The target is a response regulator receiver domain from Terriglobia.

Target sequence: MAKLLLAEDDEFSRDMLVRRLERSGYETLAAPDGREAWRLARLHRPDLILMDLDMPVMDGRTAIRKLKSDPLTSPIPIIVLTAHTSVEDVAGAVGAGCQAYEAKPIVFRRLLERIEGLLQAVRPE

Starting minibinder sequence: SEEEDAEAAAMTPPELRAEIAELEGKLEEIAEPLQPVLDAIFATHRAGNSPRHQKILEKLLDDLEILANAFSKVHTRIRRLRKALKKAEQQ

A model of the two together, with the target as the first chain:
Amino acid sequence: MAKLLLAEDDEFSRDMLVRRLERSGYETLAAPDGREAWRLARLHRPDLILMDLDMPVMDGRTAIRKLKSDPLTSPIPIIVLTAHTSVEDVAGAVGAGCQAYEAKPIVFRRLLERIEGLLQAVRPE
Amino acid sequence: SEEEDAEAAAMTPPELRAEIAELEGKLEEIAEPLQPVLDAIFATHRAGNSPRHQKILEKLLDDLEILANAFSKVHTRIRRLRKALKKAEQQ
Repeated sequence: MAKLLLAEDDEFSRDMLVRRLERSGYETLAAPDGREAWRLARLHRPDLILMDLDMPVMDGRTAIRKLKSDPLTSPIPIIVLTAHTSVEDVAGAVGAGCQAYEAKPIVFRRLLERIEGLLQAVRPE
Repeated sequence: SEEEDAEAAAMTPPELRAEIAELEGKLEEIAEPLQPVLDAIFATHRAGNSPRHQKILEKLLDDLEILANAFSKVHTRIRRLRKALKKAEQQ
């Protein structure tokens, strides 16, 4: 069973998405901000991270940089989930080494396809 | 804007809900072409970093700018209408 980490500051959105991901067969950890996302990623070593950019305490941009600079967590694929689609944010995610960028509102079936594709690429066996 | 806020404040809850629903449809229409551009940007980056890949990326980022600006305007309008709806329903 693949383990996901979802970083999203809105409690209701976070809870709803966690429930949908779990119904799809994933174990899902949730973080309300980038600092907790970084901490949980190091501790639990999820197979994939879903990261919103706008979060309190530590935003997703900073969290991505920390995750991708740390050898322990840098191999973990990151999908950015956000309503912010500026060229600066997208280019920044590309440059930081994220794997995909999904614009909100989320089309859940498409998100699942993205997750499955990235998990297969990391787990070729 | 103050003009957009004033217009929203003059709308009834049914009017606000109808406009939000219409704009949500427009947001989905913009998101449909937006996501393939995002996907193409990441795929092109994974394929390489040659001058040809950089030229393709530059064109994709130009396309993204147009679509992202349109998306942001609709998204901002929806957010303002939802704020007005919340206020109107509290009265």

Every structure here is predicted, and every binding outcome is inferred from those predictions rather than measured.

## Variant 1: positions 42 and 45

Changing the binder's phenylalanine 42 to tyrosine and histidine 45 to tyrosine gives a large predicted loss. In the starting design, Phe42, on helix 2, lies against target Ala93, Val94 and the stretch from Cys98 to Tyr101, while binder His45 touches target Val94. The variant cannot be placed reliably on the target. An added hydroxyl may suit the Phe42 site poorly, but either substitution could be responsible. The starting sequence remains the working design.

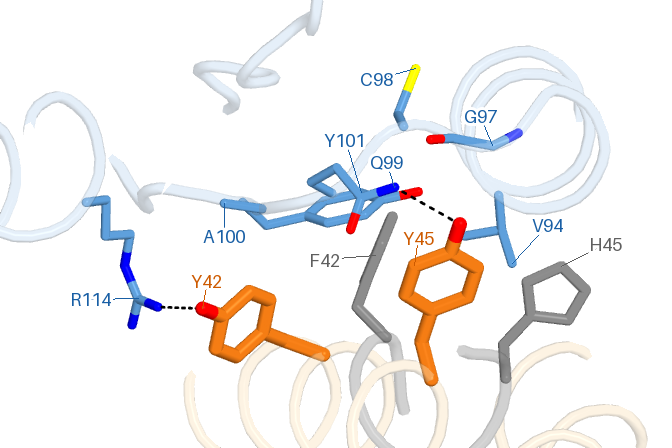
Phenylalanine 42 to tyrosine and histidine 45 to tyrosine, with old side chains gray, new ones orange and target residues, including Val94, Gln99 and Tyr101, blue. In every panel, a dashed line is a polar contact in that particular model; the text goes by what most predictions agree on, which may be fewer bonds.

## Variant 2: positions 35 and 42

Glutamine 35 to arginine, with phenylalanine 42 to alanine, brings a large predicted loss and is dropped. Binder Gln35, on helix 2, ordinarily hydrogen bonds to the backbone of target Tyr101 and Ala103. No trustworthy pose emerges for the variant, which plausibly disturbs that polar anchor while also removing the aromatic one.

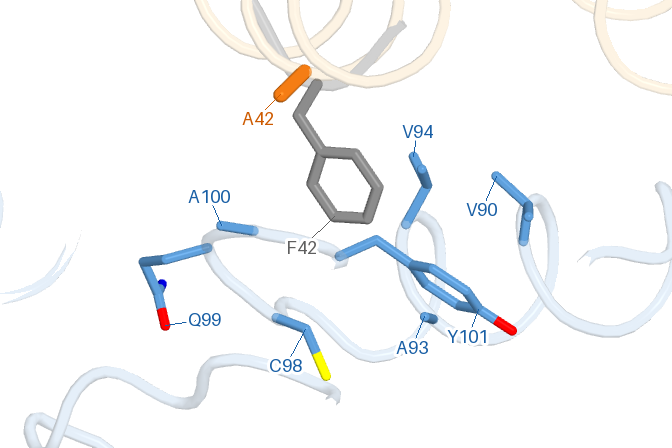
Phenylalanine 42 to alanine, overlaid on the earlier design's pose, with target Ala93, Val94 and Tyr101.

## Variant 3: position 61

Leucine 61 to phenylalanine, on binder helix 3, yields a predicted gain. The leucine reaches only target Val87, whereas the ring also covers Val90 and Ala91 on the same target helix. Burying more of this nonpolar face probably outweighs the contact lost between binder Phe71 and target Pro105. Phe61 enters the working design.

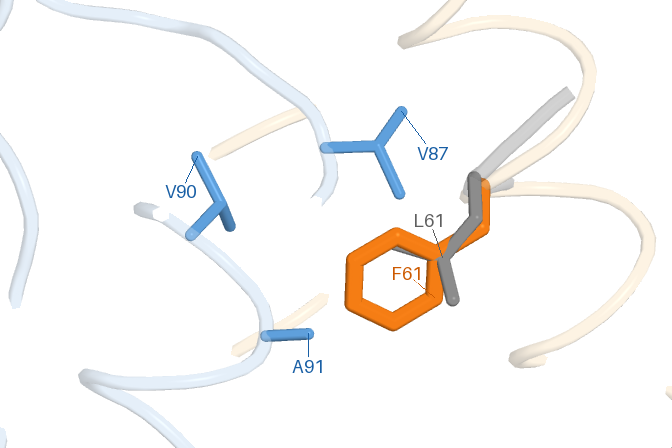
Leucine 61 to phenylalanine beside target Val87, Val90 and Ala91.

## Variant 4: positions 38 and 42

Leucine 38 to serine is paired with phenylalanine 42 to tyrosine, and the predicted loss is large. Binder Leu38 normally rests against target Val90 and Tyr101, which a small polar serine would probably cover poorly. With two substitutions and no dependable pose, the cause stays uncertain. Neither is kept.

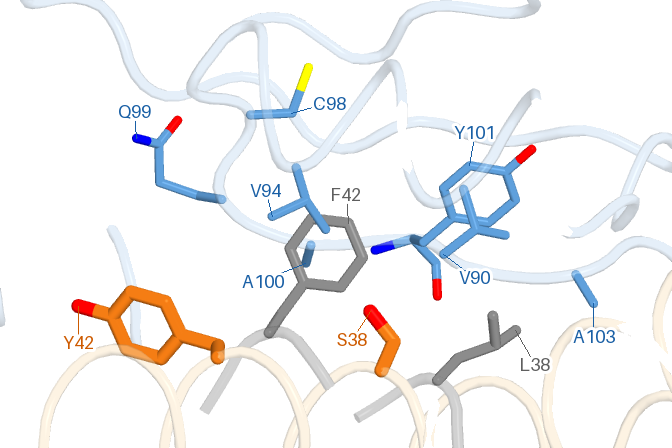
Leucine 38 to serine and phenylalanine 42 to tyrosine, overlaid on the earlier design's pose, with target Val90, Val94 and Tyr101.

## Variant 5: position 72

Serine 72 to glutamate leaves predicted binding about the same. Neither side chain makes a lasting contact with the target from this spot on helix 3. Binder Gln35 stops touching target Arg110, at no evident cost, and the working design stays as it is.

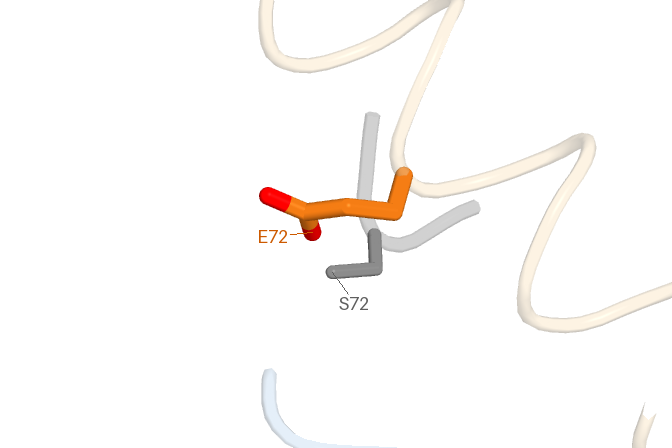
Serine 72 to glutamate, with no target residue near enough to draw.

## Variant 6: position 42

On its own, phenylalanine 42 to valine produces a predicted loss. Valine still meets target Gln99 and Ala100 but gives up Ala93, Val94, Cys98 and Tyr101, and binder Arg46 loses its hydrogen bond to the target's Gln99 backbone. Being hydrophobic is apparently not enough here, since the short, branched side chain lacks the ring's reach. Phe42 stays.

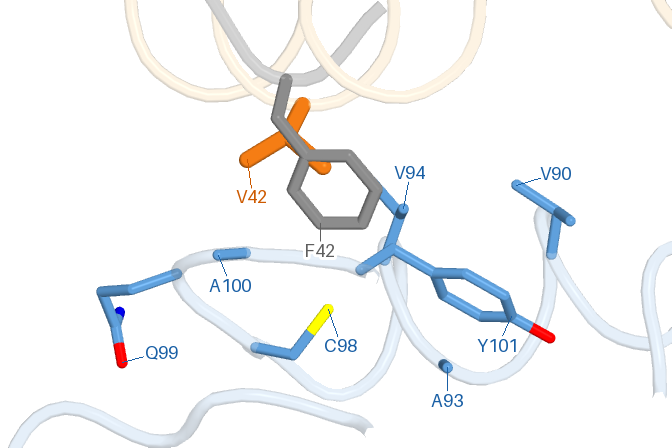
Phenylalanine 42 to valine among target Ala93, Val94, Gln99, Ala100 and Tyr101.

## Variant 7: position 75

With histidine 75 to asparagine, the prediction is essentially unchanged. Binder His75, on helix 3, leans on target Ala83, which asparagine only grazes. That small contact seems to contribute little, and the substitution is not carried forward.

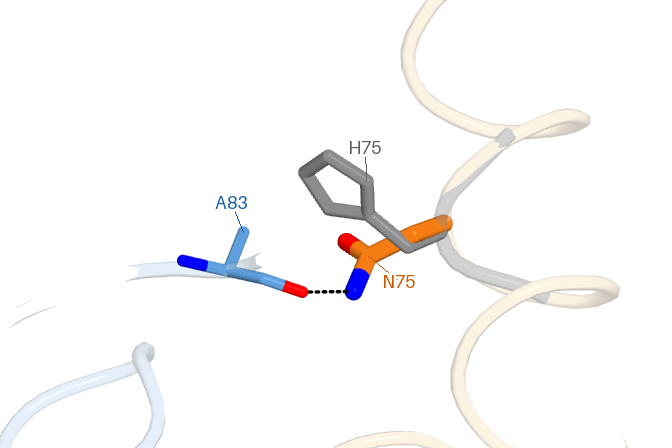
Histidine 75 to asparagine near target Ala83.

## Variant 8: position 71

Phenylalanine 71 to histidine comes out as a predicted gain. In the working design, the phenyl ring simply rests on target Ala83. Histidine preserves that contact and adds hydrogen bonds to the backbone of target Ala83 and Lys104, while binder Glu28 comes against target Pro105. A ring bearing nitrogens probably suits these loops because it can satisfy their exposed backbone groups. His71 is adopted.

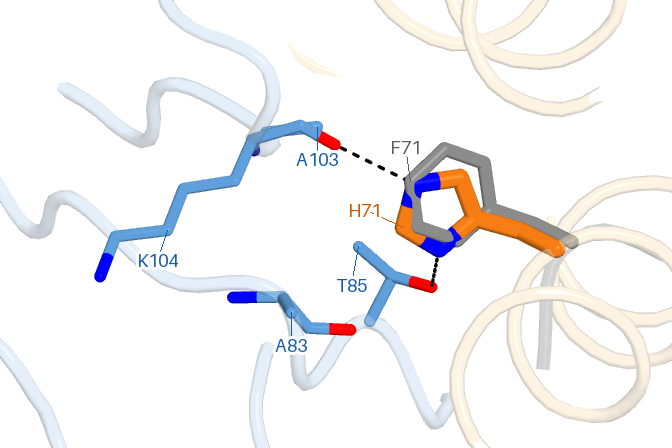
Phenylalanine 71 to histidine with target Ala83, Thr85, Ala103 and Lys104.

## Variant 9: positions 38 and 42

Combining leucine 38 to tyrosine with phenylalanine 42 to leucine causes a large predicted loss. Tyr38 adds target Thr85 and Ala103 to the old contacts, but Leu42 holds only target Val94 and Ala100. Binder Leu34 and Ile41 also come away from target Thr85 and Val90, respectively. Shifting bulk along helix 2 may spoil how the whole helix seats, and the pair is discarded.

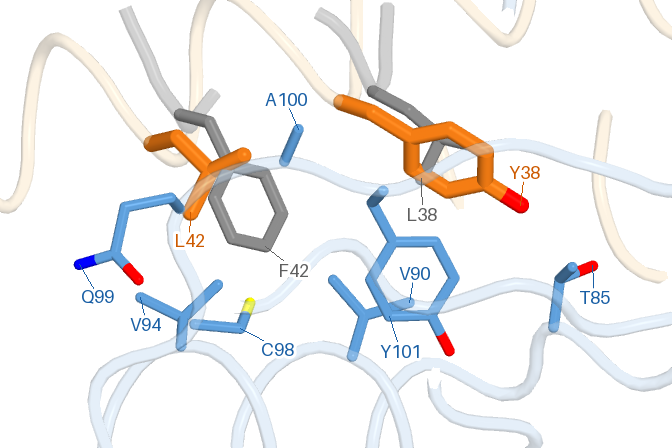
Leucine 38 to tyrosine and phenylalanine 42 to leucine, with target Thr85, Val90, Val94 and Tyr101.

## Variant 10: positions 45 and 64

For histidine 45 to leucine with leucine 64 to methionine, the result is a large predicted loss. Both positions keep their target partners, Val94 for residue 45 and Val87 and Val90 for residue 64. Elsewhere, binder Glu28, Phe42 and Phe61 lose touch with target Pro105, Ala93 and Ala91, respectively. That suggests looser packing, though it hardly explains so large an effect. The working design is unchanged.

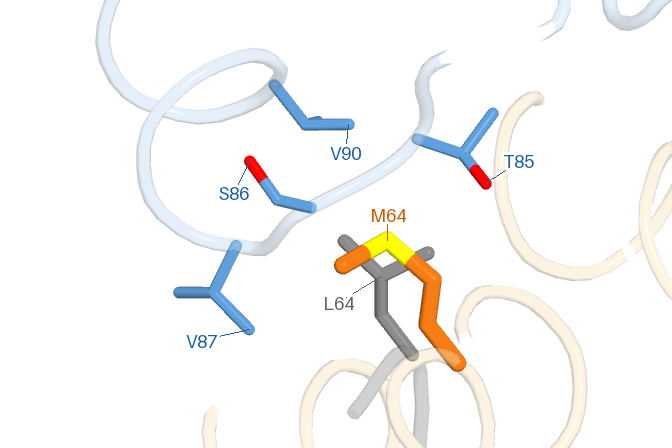
Leucine 64 to methionine near target Thr85, Ser86, Val87 and Val90.

## Variant 11: positions 68 and 72

Alanine 68 to glycine and serine 72 to glutamate together give a predicted gain. Where Ala68 pressed against target Thr85, Gly68 hydrogen bonds to it through its own backbone. Glu72, unlike the serine, bonds to target His84 and the backbone of Thr85 and Ser86, despite lying near the target's negatively charged Asp89. Binder His71 now touches target Thr85 and binder Arg79 forms a salt bridge with target Asp54, although binder Glu28 leaves target Pro105.

Removing the methyl group may let helix 3 settle closer to this loop. Glu72 made no difference in variant 5, so any benefit from it seems to depend on its neighbours, Gly68, His71 or both. The two substitutions join the working design.

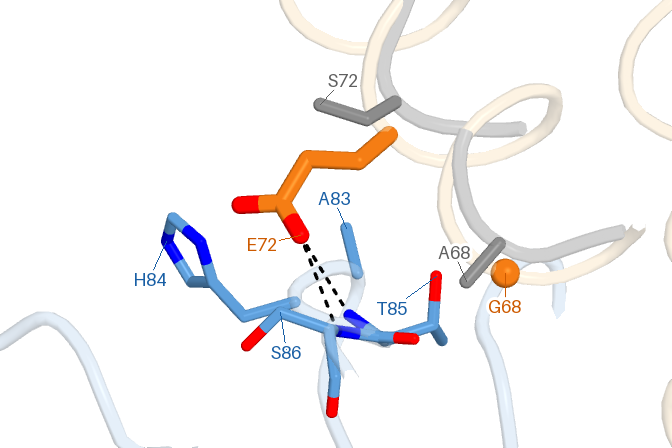
Alanine 68 to glycine and serine 72 to glutamate alongside target Ala83, His84, Thr85 and Ser86.

## Variant 12: position 46

Arginine 46 to asparagine is neutral in the prediction. The arginine, on binder helix 2, hydrogen bonds to the backbone of target Gln99, which the shorter asparagine scarcely reaches. The bond appears dispensable, perhaps because water can replace it. The working design keeps Arg46.

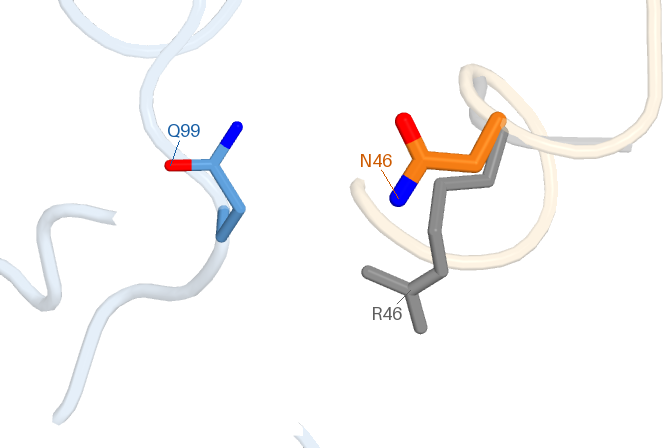
Arginine 46 to asparagine beside target Gln99.

## Variant 13: position 39

Changing aspartate 39 to asparagine makes no appreciable predicted difference. Binder Asp39, on helix 2, forms a salt bridge with target Arg114 but also lies near the like charge of target Glu102. Asparagine removes that repulsion and hydrogen bonds to Arg114 instead, while binder Arg46 ends up near the same positive residue. These effects may roughly cancel, and Asp39 is retained.

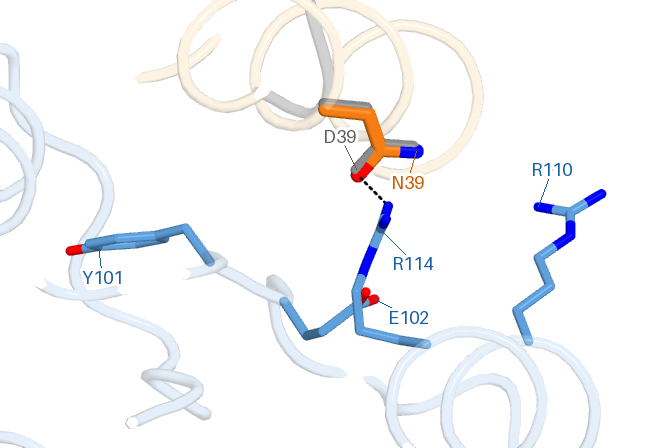
Aspartate 39 to asparagine with target Tyr101, Glu102, Arg110 and Arg114.

## Variant 14: positions 41 and 64

Isoleucine 41 to methionine plus leucine 64 to tryptophan leads to a large predicted loss. The original residues converge on target Val90 from binder helices 2 and 3, with Leu64 also covering target Val87. Tryptophan may be too bulky for that shared space, but the variant's pose is too uncertain to tell, and methionine could contribute. Both are set aside.

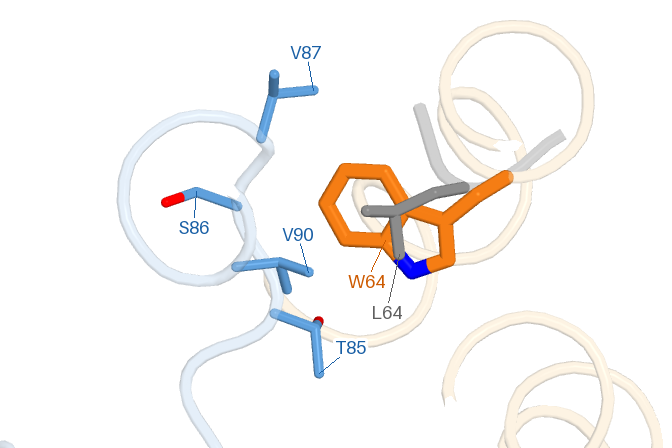
Leucine 64 to tryptophan near target Thr85, Ser86, Val87 and Val90.

## Variant 15: position 68

Glycine 68 to glutamate incurs a large predicted loss. The new side chain lies against target Thr85 and Ser86, and the backbone hydrogen bond to Thr85 disappears. Binder His71 loses both its packing against target Ala83 and a hydrogen bond to Thr85, and binder Leu27 parts from target Pro105. A long side chain here likely props helix 3 away from the loop, so Gly68 stays.

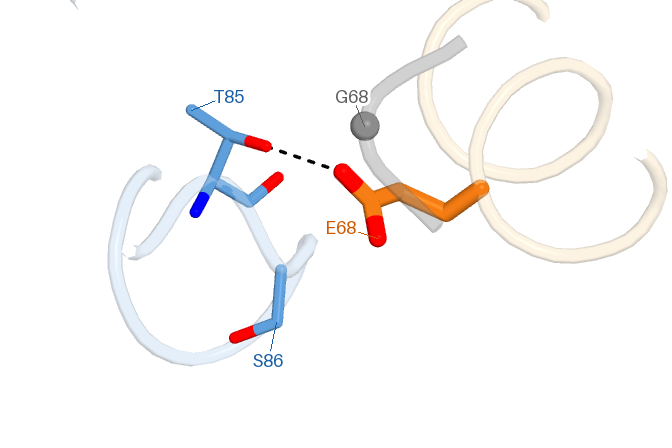
Glycine 68 to glutamate beside target Thr85 and Ser86.

## Variant 16: position 46

Arginine 46 to glutamate registers as neither a predicted gain nor a loss. Glutamate gives up the bond to the target's Gln99 backbone and finds no stable partner. Taken with variant 12, this tolerance of a charge reversal suggests that the position matters little. The substitution is not taken up.

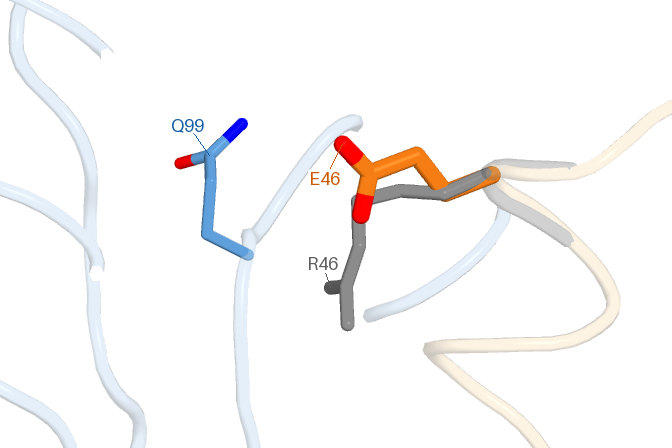
Arginine 46 to glutamate near target Gln99.

## Variant 17: positions 35 and 39

Glutamine 35 to leucine, together with aspartate 39 to asparagine, shows a predicted loss. Leu35 touches target Arg110 but cannot make glutamine's hydrogen bonds to the target strand at Tyr101 and Ala103. Asn39 again bonds to target Arg114, and binder Arg79 loses its salt bridge to target Asp54. Since Asn39 alone was neutral in this same design, the missing glutamine is the likelier cause. Neither substitution is kept.

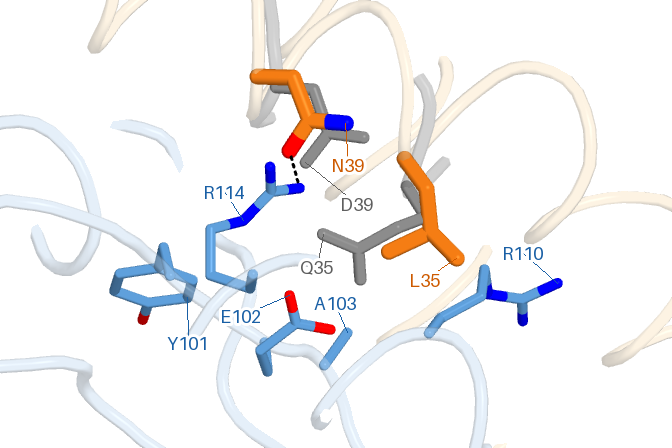
Glutamine 35 to leucine and aspartate 39 to asparagine, with target Tyr101, Ala103, Arg110 and Arg114.

## Variant 18: position 42

From phenylalanine 42 to glutamate comes a large predicted loss. Glu42 bonds to the backbone of target Tyr101 and pairs with target Arg114, but of the ring's broad packing only the contact with Ala100 survives. Helix 3 suffers too: binder His71 and Glu72 each lose a contact with target Thr85, and binder Arg79 separates from target Asp54. The new polar bonds apparently cannot make up for uncovering a largely nonpolar patch, and Phe42 remains.

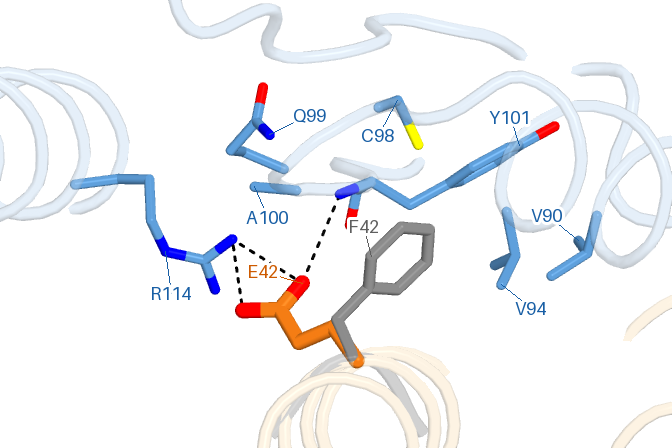
Phenylalanine 42 to glutamate among target Val94, Ala100, Tyr101 and Arg114.

## What the predictions favor

The best design overall is variant 11, a large predicted gain over the start, with a confidently modelled interface. It carries leucine 61 to phenylalanine, alanine 68 to glycine, phenylalanine 71 to histidine and serine 72 to glutamate.

Final sequence: SEEEDAEAAAMTPPELRAEIAELEGKLEEIAEPLQPVLDAIFATHRAGNSPRHQKILEKLFDDLEILGNAHEKVHTRIRRLRKALKKAEQQ

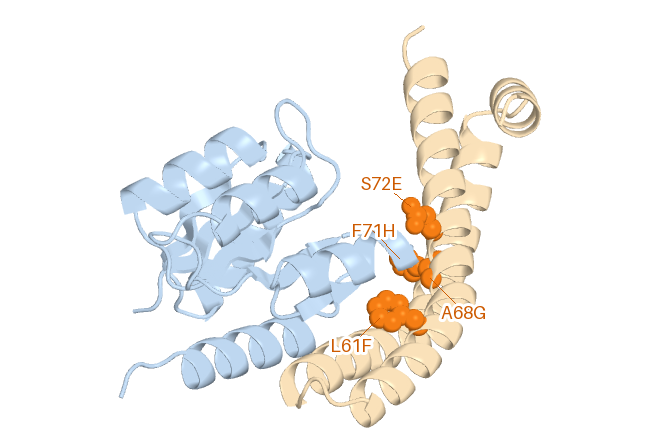
The whole final complex, with the target pale blue, the binder pale orange and side chains that differ from the start as orange spheres.

The predictions favor a binder that covers the target's nonpolar helical face, from Val87 to Val94, and the adjoining strand. Binder Phe42 is central, with no tested replacement matching it, and phenylalanine at 61 extends the coverage beyond leucine's reach. Binder Leu38, Ile41, His45 and Leu64 fill in around these rings. Changing them always accompanied a large predicted loss, though each was tested only in a pair.

Around that core, the predictions favor polar groups that meet the target's backbone: binder Gln35 along the strand, and His71 and Glu72 at the target loop from Ala83 to Ser86, with glycine at binder position 68 apparently allowing a close approach. Binder positions 39, 46 and 75 tolerate the single substitutions tried. The predictions argue against a smaller or charged residue at 42, a long charged side chain at 68 and, less directly, giving up the hydrogen-bonding amide at 35.